# A nanobody against a response regulator receiver protein, swap by swap

A tryptophan stands on a helix near the C-terminal end of the target, a response regulator receiver protein from Rhodobacterales. Its indole ring offers a broad, flat surface for nonpolar side chains, along with an NH group that can donate a hydrogen bond. The binder modelled against this site is a nanobody (VHH). Every structure and outcome here is computed, and none has been confirmed by experiment.

Target sequence: MTKVLIVDDSPEDTEMLRRFCSELPSCVIETAASGSEGVARFEKWHADCVLLDYHLADNNGLSVLADLKARDPFVPVIVLSGRGSEELAAATMKAGATRYLTKRGLSLDMLRTAIEASIRWMQHAALSQRK

Starting nanobody: DVQLVESGGGLVQPGGSLRLSCAASGRTSSLKVMGWFRQAPGKEREFIGAIILSGDFTYYALSEYGRFTISRDNSKNTLYLQMNSLRPEDTAVYYCAAAREIFPIAPQYFDYWGQGTLVTVSS

This is the structural model for those sequences.
Amino acid sequence: MTKVLIVDDSPEDTEMLRRFCSELPSCVIETAASGSEGVARFEKWHADCVLLDYHLADNNGLSVLADLKARDPFVPVIVLSGRGSEELAAATMKAGATRYLTKRGLSLDMLRTAIEASIRWMQHAALSQRK
Amino acid sequence: DVQLVESGGGLVQPGGSLRLSCAASGRTSSLKVMGWFRQAPGKEREFIGAIILSGDFTYYALSEYGRFTISRDNSKNTLYLQMNSLRPEDTAVYYCAAAREIFPIAPQYFDYWGQGTLVTVSS
């Protein structure tokens, strides 16, 4: 059972991401409509992967990313934006995001691959540090 | 100490293919991750993909999915990057990097870097 937390204040984008995640095998989804709600939800419901919108009304994605990583440095966080840029991709990866995606042209296969690979990578990282 | 040496860069036409190599030498048994980054003029160093050496699990930047393949030859401590369907936007210096620990993927978590090899994609 894969637990995915979606942090996005757009109802339309949240529904799109929820529909994509519902096509994943054994996936359980929680959503948050703000950065502060997202961090609070993560503390109570320890997601296996977080889908984090970069542009949130109450906070920016980098601030929320830092808060999530403070709670669990090995949580995979995939940052999403409506329109991508190379600079934004570089900044989010530098801040500790596991992956960066644009919503424009996003497909189920792209999202599935990003979630699965991100979980696997961070699982390896967590096991390595525990040793 | 670990040394990384990239080779295989050069000039290639759009739509072409190129295979880069990264030879690792020195105390390579301490390495857990090897990967590829690139840096175009005036831009930040960009992650391409990486491999966890103990299990050959490969992780790619999604923007390069399907065009680039990472592989390695354990007997030679060599990492490869196969690049297909090259575009002018792929013009950059390509860097091999290695780490002693598995951390989130960003340049600051890699302990060793090669000198880079220039790939130019031009019509």

Numbering runs sequentially along each chain and follows no antibody scheme. The target's tryptophan is W121, and all three of the nanobody's binding loops, CDR1, CDR2 and CDR3, reach it. CDR2 also extends to the target strand carrying R99, while the nanobody's framework meets a second helix at target E86 and A90. Each round makes one swap in the baseline, the best design so far, and is judged against it.

## The CDR loops between strand and helix

Round 1 makes the swap Y59W in CDR2, and the variant ranks lower. The binder's Y59 lies against target T98, R99, A117 and W121, with hydrogen bonds to R99, S118 and the backbone of T98. With tryptophan there, the complex cannot be modelled reliably. The larger ring probably fits this partly polar space poorly, and the baseline keeps Y59.

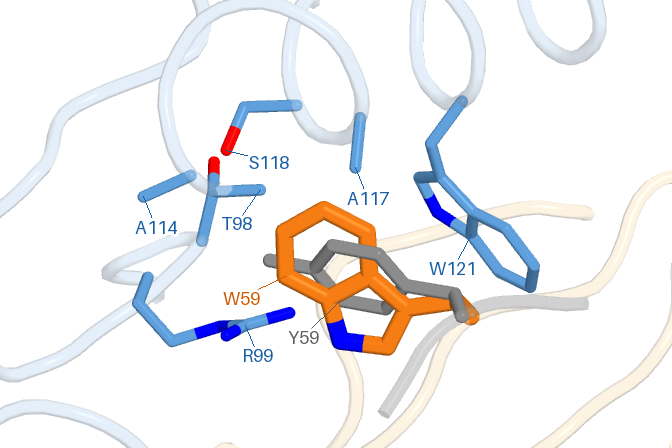
Y59W near target T98, R99, A117, S118 and W121, with the old side chain in gray, the new one in orange and target residues in blue. These views use one predicted model apiece and draw its polar contacts as dashes; only those that persist from model to model count as bonds in the text.

In round 2, E101I in CDR3 leaves the ranking about level. The glutamate's hydrogen bond to target S128 gives way to a glancing contact between isoleucine and target Q129. Elsewhere, binder F103 picks up target F74, and binder Y59 no longer rests against target T98. The bond to S128 seems dispensable, or else its loss is offset. The swap is not kept.

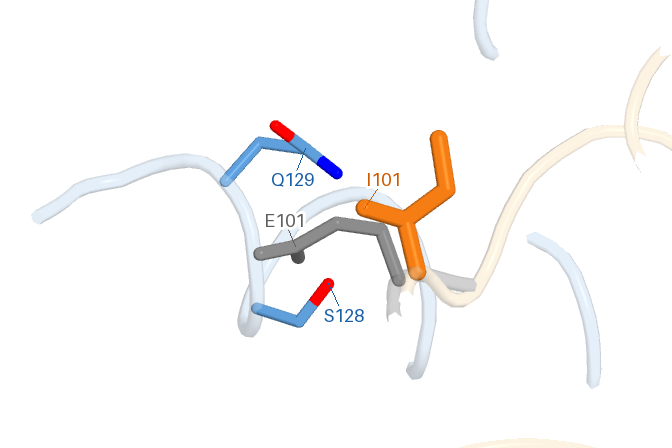
E101I beside target S128 and Q129.

Round 3, P104G in CDR3, is a predicted loss. The proline leans on target M122, whereas the glycine variant has no dependable placement. Glycine removes that nonpolar surface and frees a backbone that proline restrains, and either change could unsettle the loop. P104 stays.

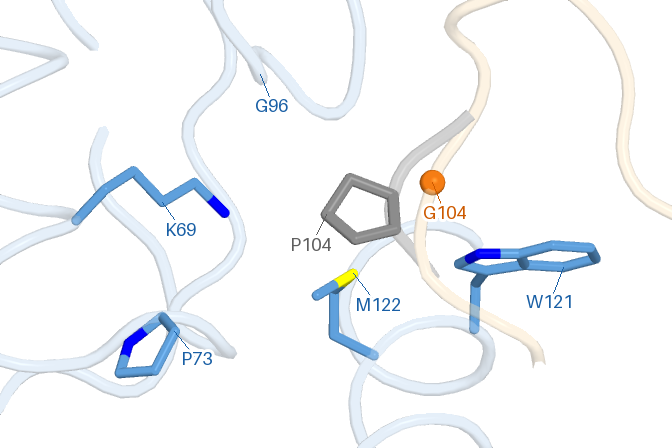
P104G, with the variant laid onto the earlier design's pose, among target K69, P73, G96, W121 and M122.

With K32T in CDR1, the design of round 4 is expected to be a weaker binder. The lysine only grazes target S128, and the threonine variant's position on the target is uncertain. So faint a contact does not explain the loss. The starting design remains the baseline.

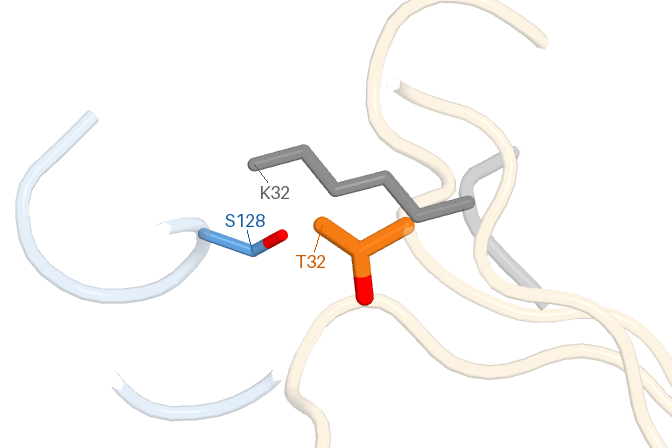
K32T shown with target S128.

Round 5 brings F103K to CDR3, and it outperforms the baseline in silico. Both residues hydrogen-bond to target W121 through their backbone, but lysine gives up the ring's contact with target Q129. Farther away, binder L62 gains target M110 and T113, binder Q108 settles against target K94, and binder Y59 loses its packing with target T98. A flexible, charged side chain may suit this spot better than an aromatic one, or the benefit may come from those distant adjustments. K103 is carried forward.

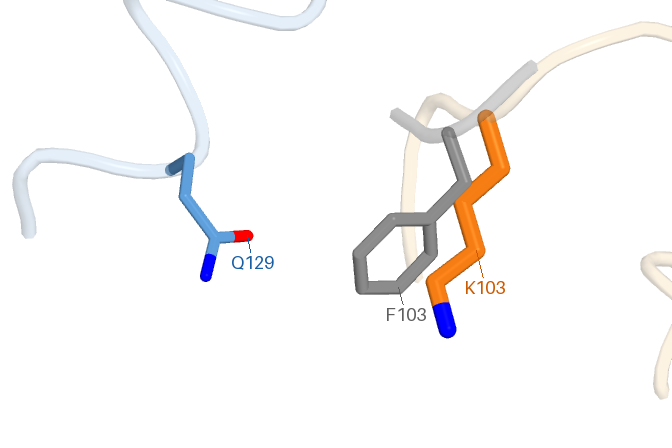
F103K shown with target Q129.

## Around the target's W121 and K94

Round 6 tries Y59K in CDR2, which ranks far lower. In this baseline the tyrosine touches target R99, A117 and W121 and hydrogen-bonds to S118 and the T98 backbone. The lysine variant yields no trustworthy arrangement of the two chains. A likely cause is the positive charge it brings next to target R99, which is also positive. The swap is dropped.

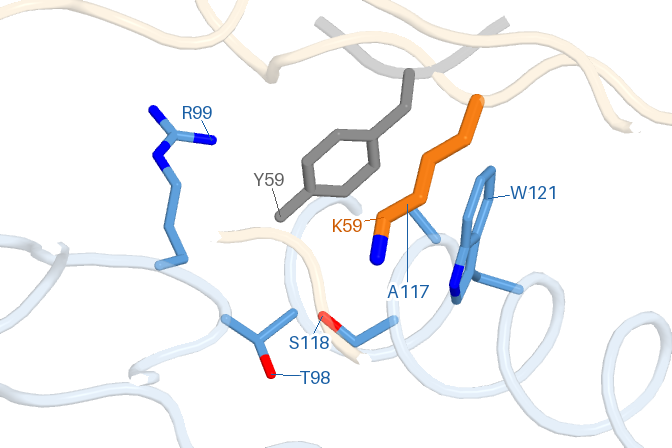
Y59K among target T98, R99, A117, S118 and W121.

V33S in CDR1 gives a large predicted loss in round 7. Valine presses its branched hydrocarbon side chain against target W121, and with serine the nanobody finds no well-defined seat. Serine is smaller and polar, so it presumably leaves part of the indole uncovered and puts a hydroxyl where partners are scarce. V33 is retained.

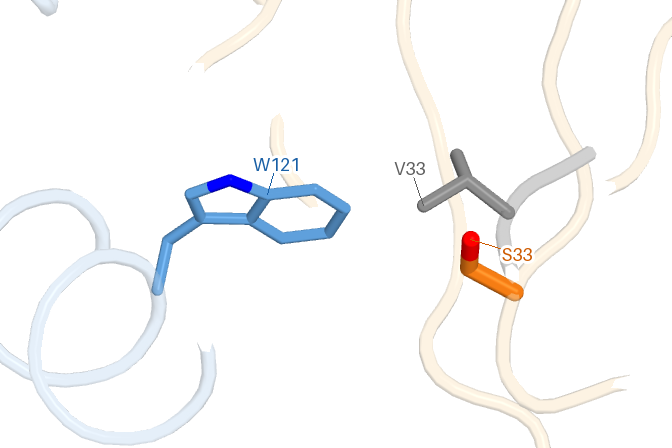
V33S next to target W121.

Round 8, I105L in CDR3, makes no appreciable difference to the ranking. Leucine lies against target W121 as isoleucine does, although binder L62 loses target T113 and binder Q108 stops packing against target K94. The two side chains are equally sized and nonpolar, and the position appears indifferent to where they branch. The baseline is unchanged.

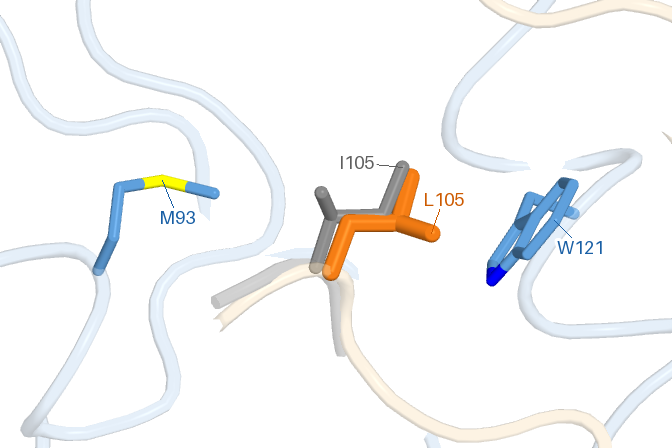
I105L with target M93 and W121.

In round 9, the CDR3 swap Q108D also ranks about the same. Glutamine rests on target K94 and hydrogen-bonds to its backbone, while the shorter aspartate holds no lasting contact with the target. Putting an acid near a lysine does not guarantee a salt bridge, and the glutamine's contacts seem to contribute little. Q108 stays in place.

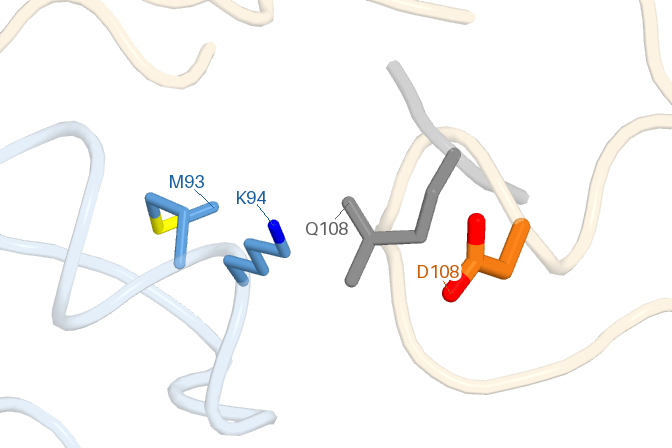
Q108D with target M93 and K94.

## CDR2 along the target helix

Round 10 puts G55D into CDR2, for a predicted gain. Glycine makes no consistent contact, but aspartate forms a salt bridge with target R120 and both touches and hydrogen-bonds to target H124. Binder I102 meanwhile loses target S128. R120 and H124 lie one helical turn apart on the same face, so a short acidic side chain can plausibly engage both. D55 joins K103 in the baseline.

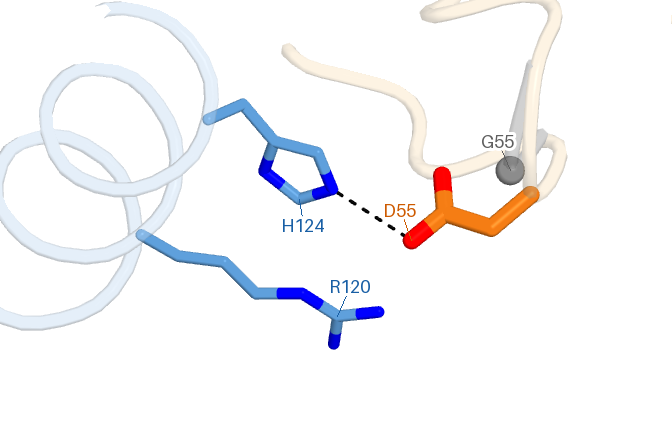
G55D beside target R120 and H124.

Y59Q, the CDR2 swap of round 11, is expected to make a stronger binder. Glutamine keeps the tyrosine's hydrogen bond to target R99 and its contacts with target R99, A117 and W121, while giving up the bond to the target's T98 backbone. No new contact accounts for the gain. Taken with the tryptophan and lysine variants, it suggests that the site prefers an uncharged hydrogen-bonding side chain of modest bulk and needs no ring. Q59 is adopted.

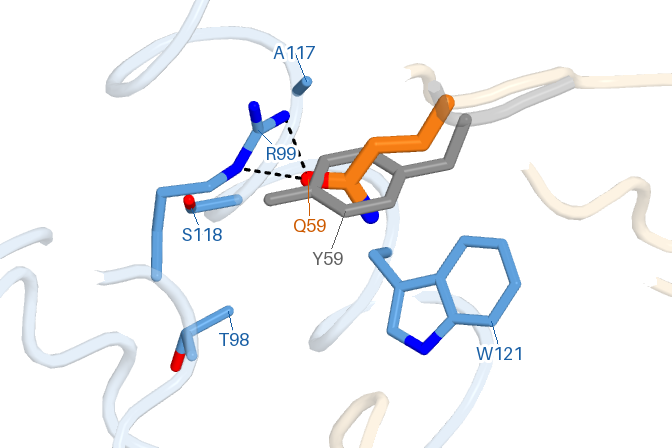
Y59Q among target T98, R99, A117, S118 and W121.

Round 12 tests D55F in CDR2, and the variant underperforms in silico. In the current baseline the aspartate touches and hydrogen-bonds to target H124, though its salt bridge with target R120 no longer appears. Phenylalanine still lies against the histidine but cannot supply the hydrogen bond. That points to the polar interaction as the useful part, and D55 stays.

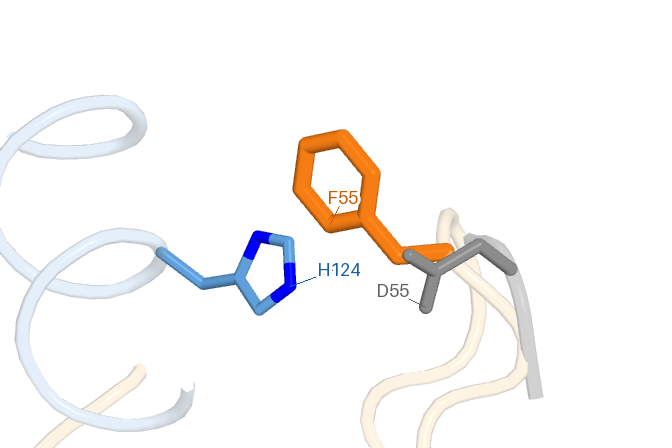
D55F beside target H124.

A50S in CDR2 ranks lower in round 13. Alanine and serine both touch target W121, but in the variant binder Q59 loses its contact with target A117. The only addition is a hydroxyl, which may be costly to shield from water beside the indole or may nudge neighbouring side chains. The baseline keeps A50.

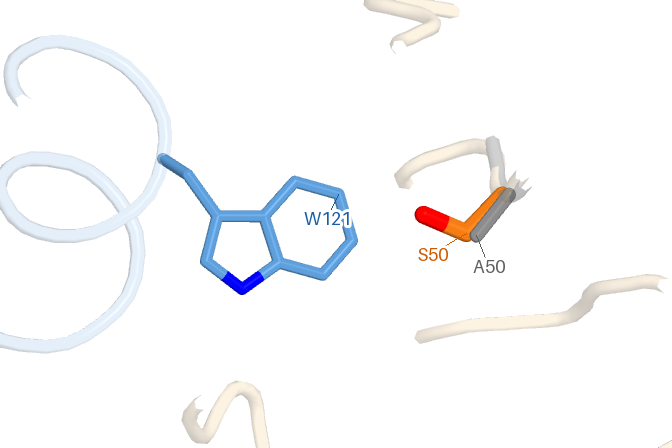
A50S next to target W121.

Round 14 makes I52T in CDR2, and the result is expected to be a much weaker binder. Threonine meets target W121 and H124 just as isoleucine does, so the contact partners alone do not explain the drop. Threonine is smaller and more polar, and it probably covers those rings less well even while reaching them. I52 is retained.

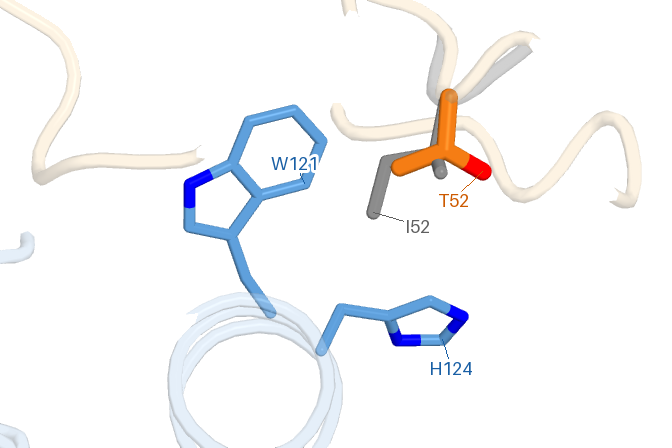
I52T with target W121 and H124.

In round 15, A50K in CDR2 is a large predicted loss. Alanine's methyl group sits directly against target W121, and the lysine variant cannot be placed with any certainty. A long, charged side chain is likely to be both crowded and poorly solvated in a space that suits a methyl. The swap is set aside.

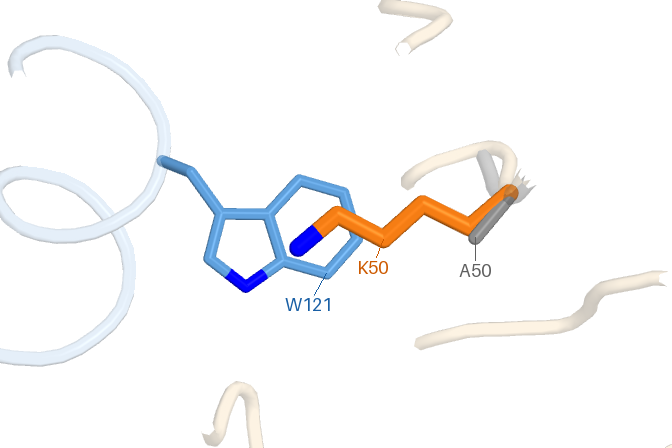
A50K near target W121, with the variant laid onto the earlier design's pose.

## CDR1 and the flanks of the tryptophan

Round 16, L31T in CDR1, comes out roughly even with the baseline. Neither leucine nor threonine keeps up any contact with the target, which fits the indifference to size and polarity here. Belonging to a CDR does not by itself put a residue in the interface. L31 remains.

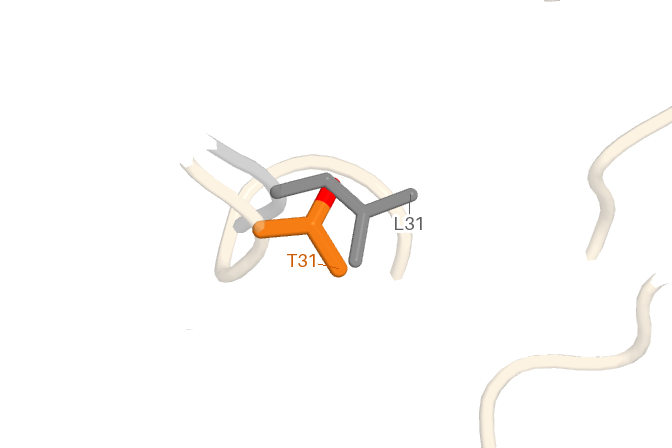
L31T, with no target residue close enough to be drawn.

The CDR2 swap A50L underperforms by a wide margin in silico in round 17. Where alanine nestles against target W121, leucine leaves the prediction without a reliable complex. Leucine is nonpolar, so bulk is the likely problem. Across the variants at this position, small, polar serine costs something and the much larger lysine and leucine cost far more. A50 stays.

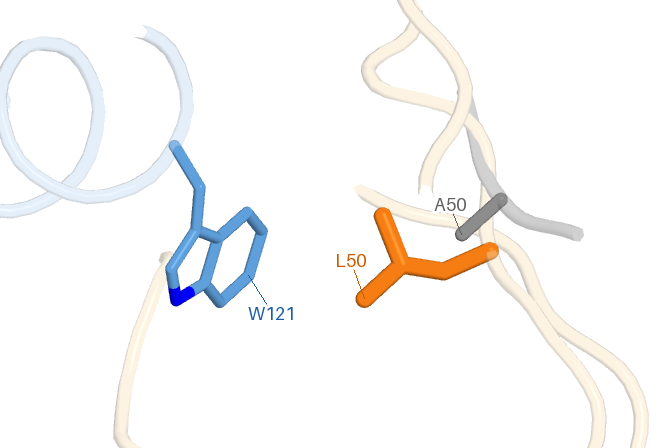
A50L next to target W121.

Round 18 introduces I105P in CDR3, and it ranks higher. Isoleucine contacts target W121, whereas proline rests against target M93 on the neighbouring helix. Since leucine keeps the tryptophan contact and changes little, the gain may come from the new nonpolar partner, from proline's restraint of the loop, or from both. P105 enters the baseline.

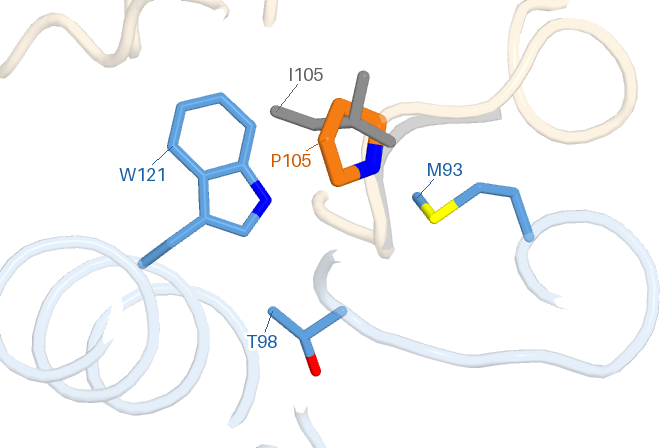
I105P with target M93, T98 and W121.

## The whole interface

The best design overall carries G55D/Y59Q/F103K/I105P. It ranks far higher than the starting nanobody, and its interface is predicted with confidence.

Final nanobody: DVQLVESGGGLVQPGGSLRLSCAASGRTSSLKVMGWFRQAPGKEREFIGAIILSDDFTQYALSEYGRFTISRDNSKNTLYLQMNSLRPEDTAVYYCAAAREIKPPAPQYFDYWGQGTLVTVSS

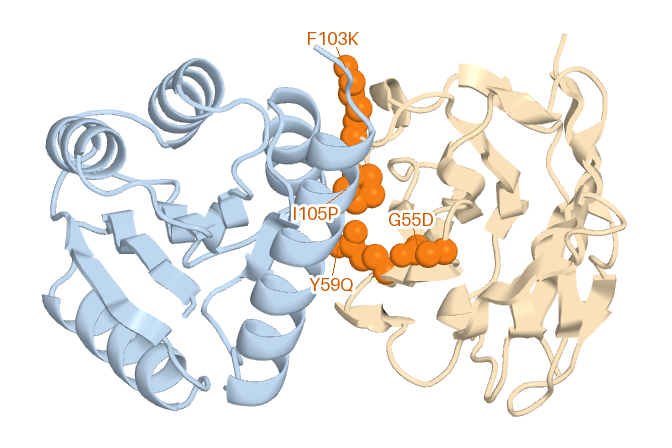
The whole final complex, with the target in pale blue, the binder in pale orange and the side chains that differ from the start as orange spheres.

## What this target wants from a binder

The predictions favor a close, nonpolar fit around target W121. Binder V33 and I52 supply branched hydrocarbon side chains, and position 50 does best with the small methyl of alanine. In CDR3, the favored design has prolines at 104 and 105, against target M122 and M93, and lysine at 103, whose backbone bonds to the tryptophan.

Beside that core, the predictions favor polar side chains matched to their partners: a neutral glutamine at binder position 59, next to target R99, and an aspartate at 55, next to target H124. Binder positions 31, 101 and 108 are indifferent to the swaps tried. Binder F57, I102 and A106 and the framework residues K43, E44, Y60 and L62 also contact the target in the final model, but their preferences are untested.

The changes to avoid, by these predictions, are small polar replacements at binder positions 33, 50 and 52, added bulk at 50, lysine or tryptophan at 59, phenylalanine in place of D55, and glycine at 104. Threonine at 32 is also disfavored, although the contacts do not show why.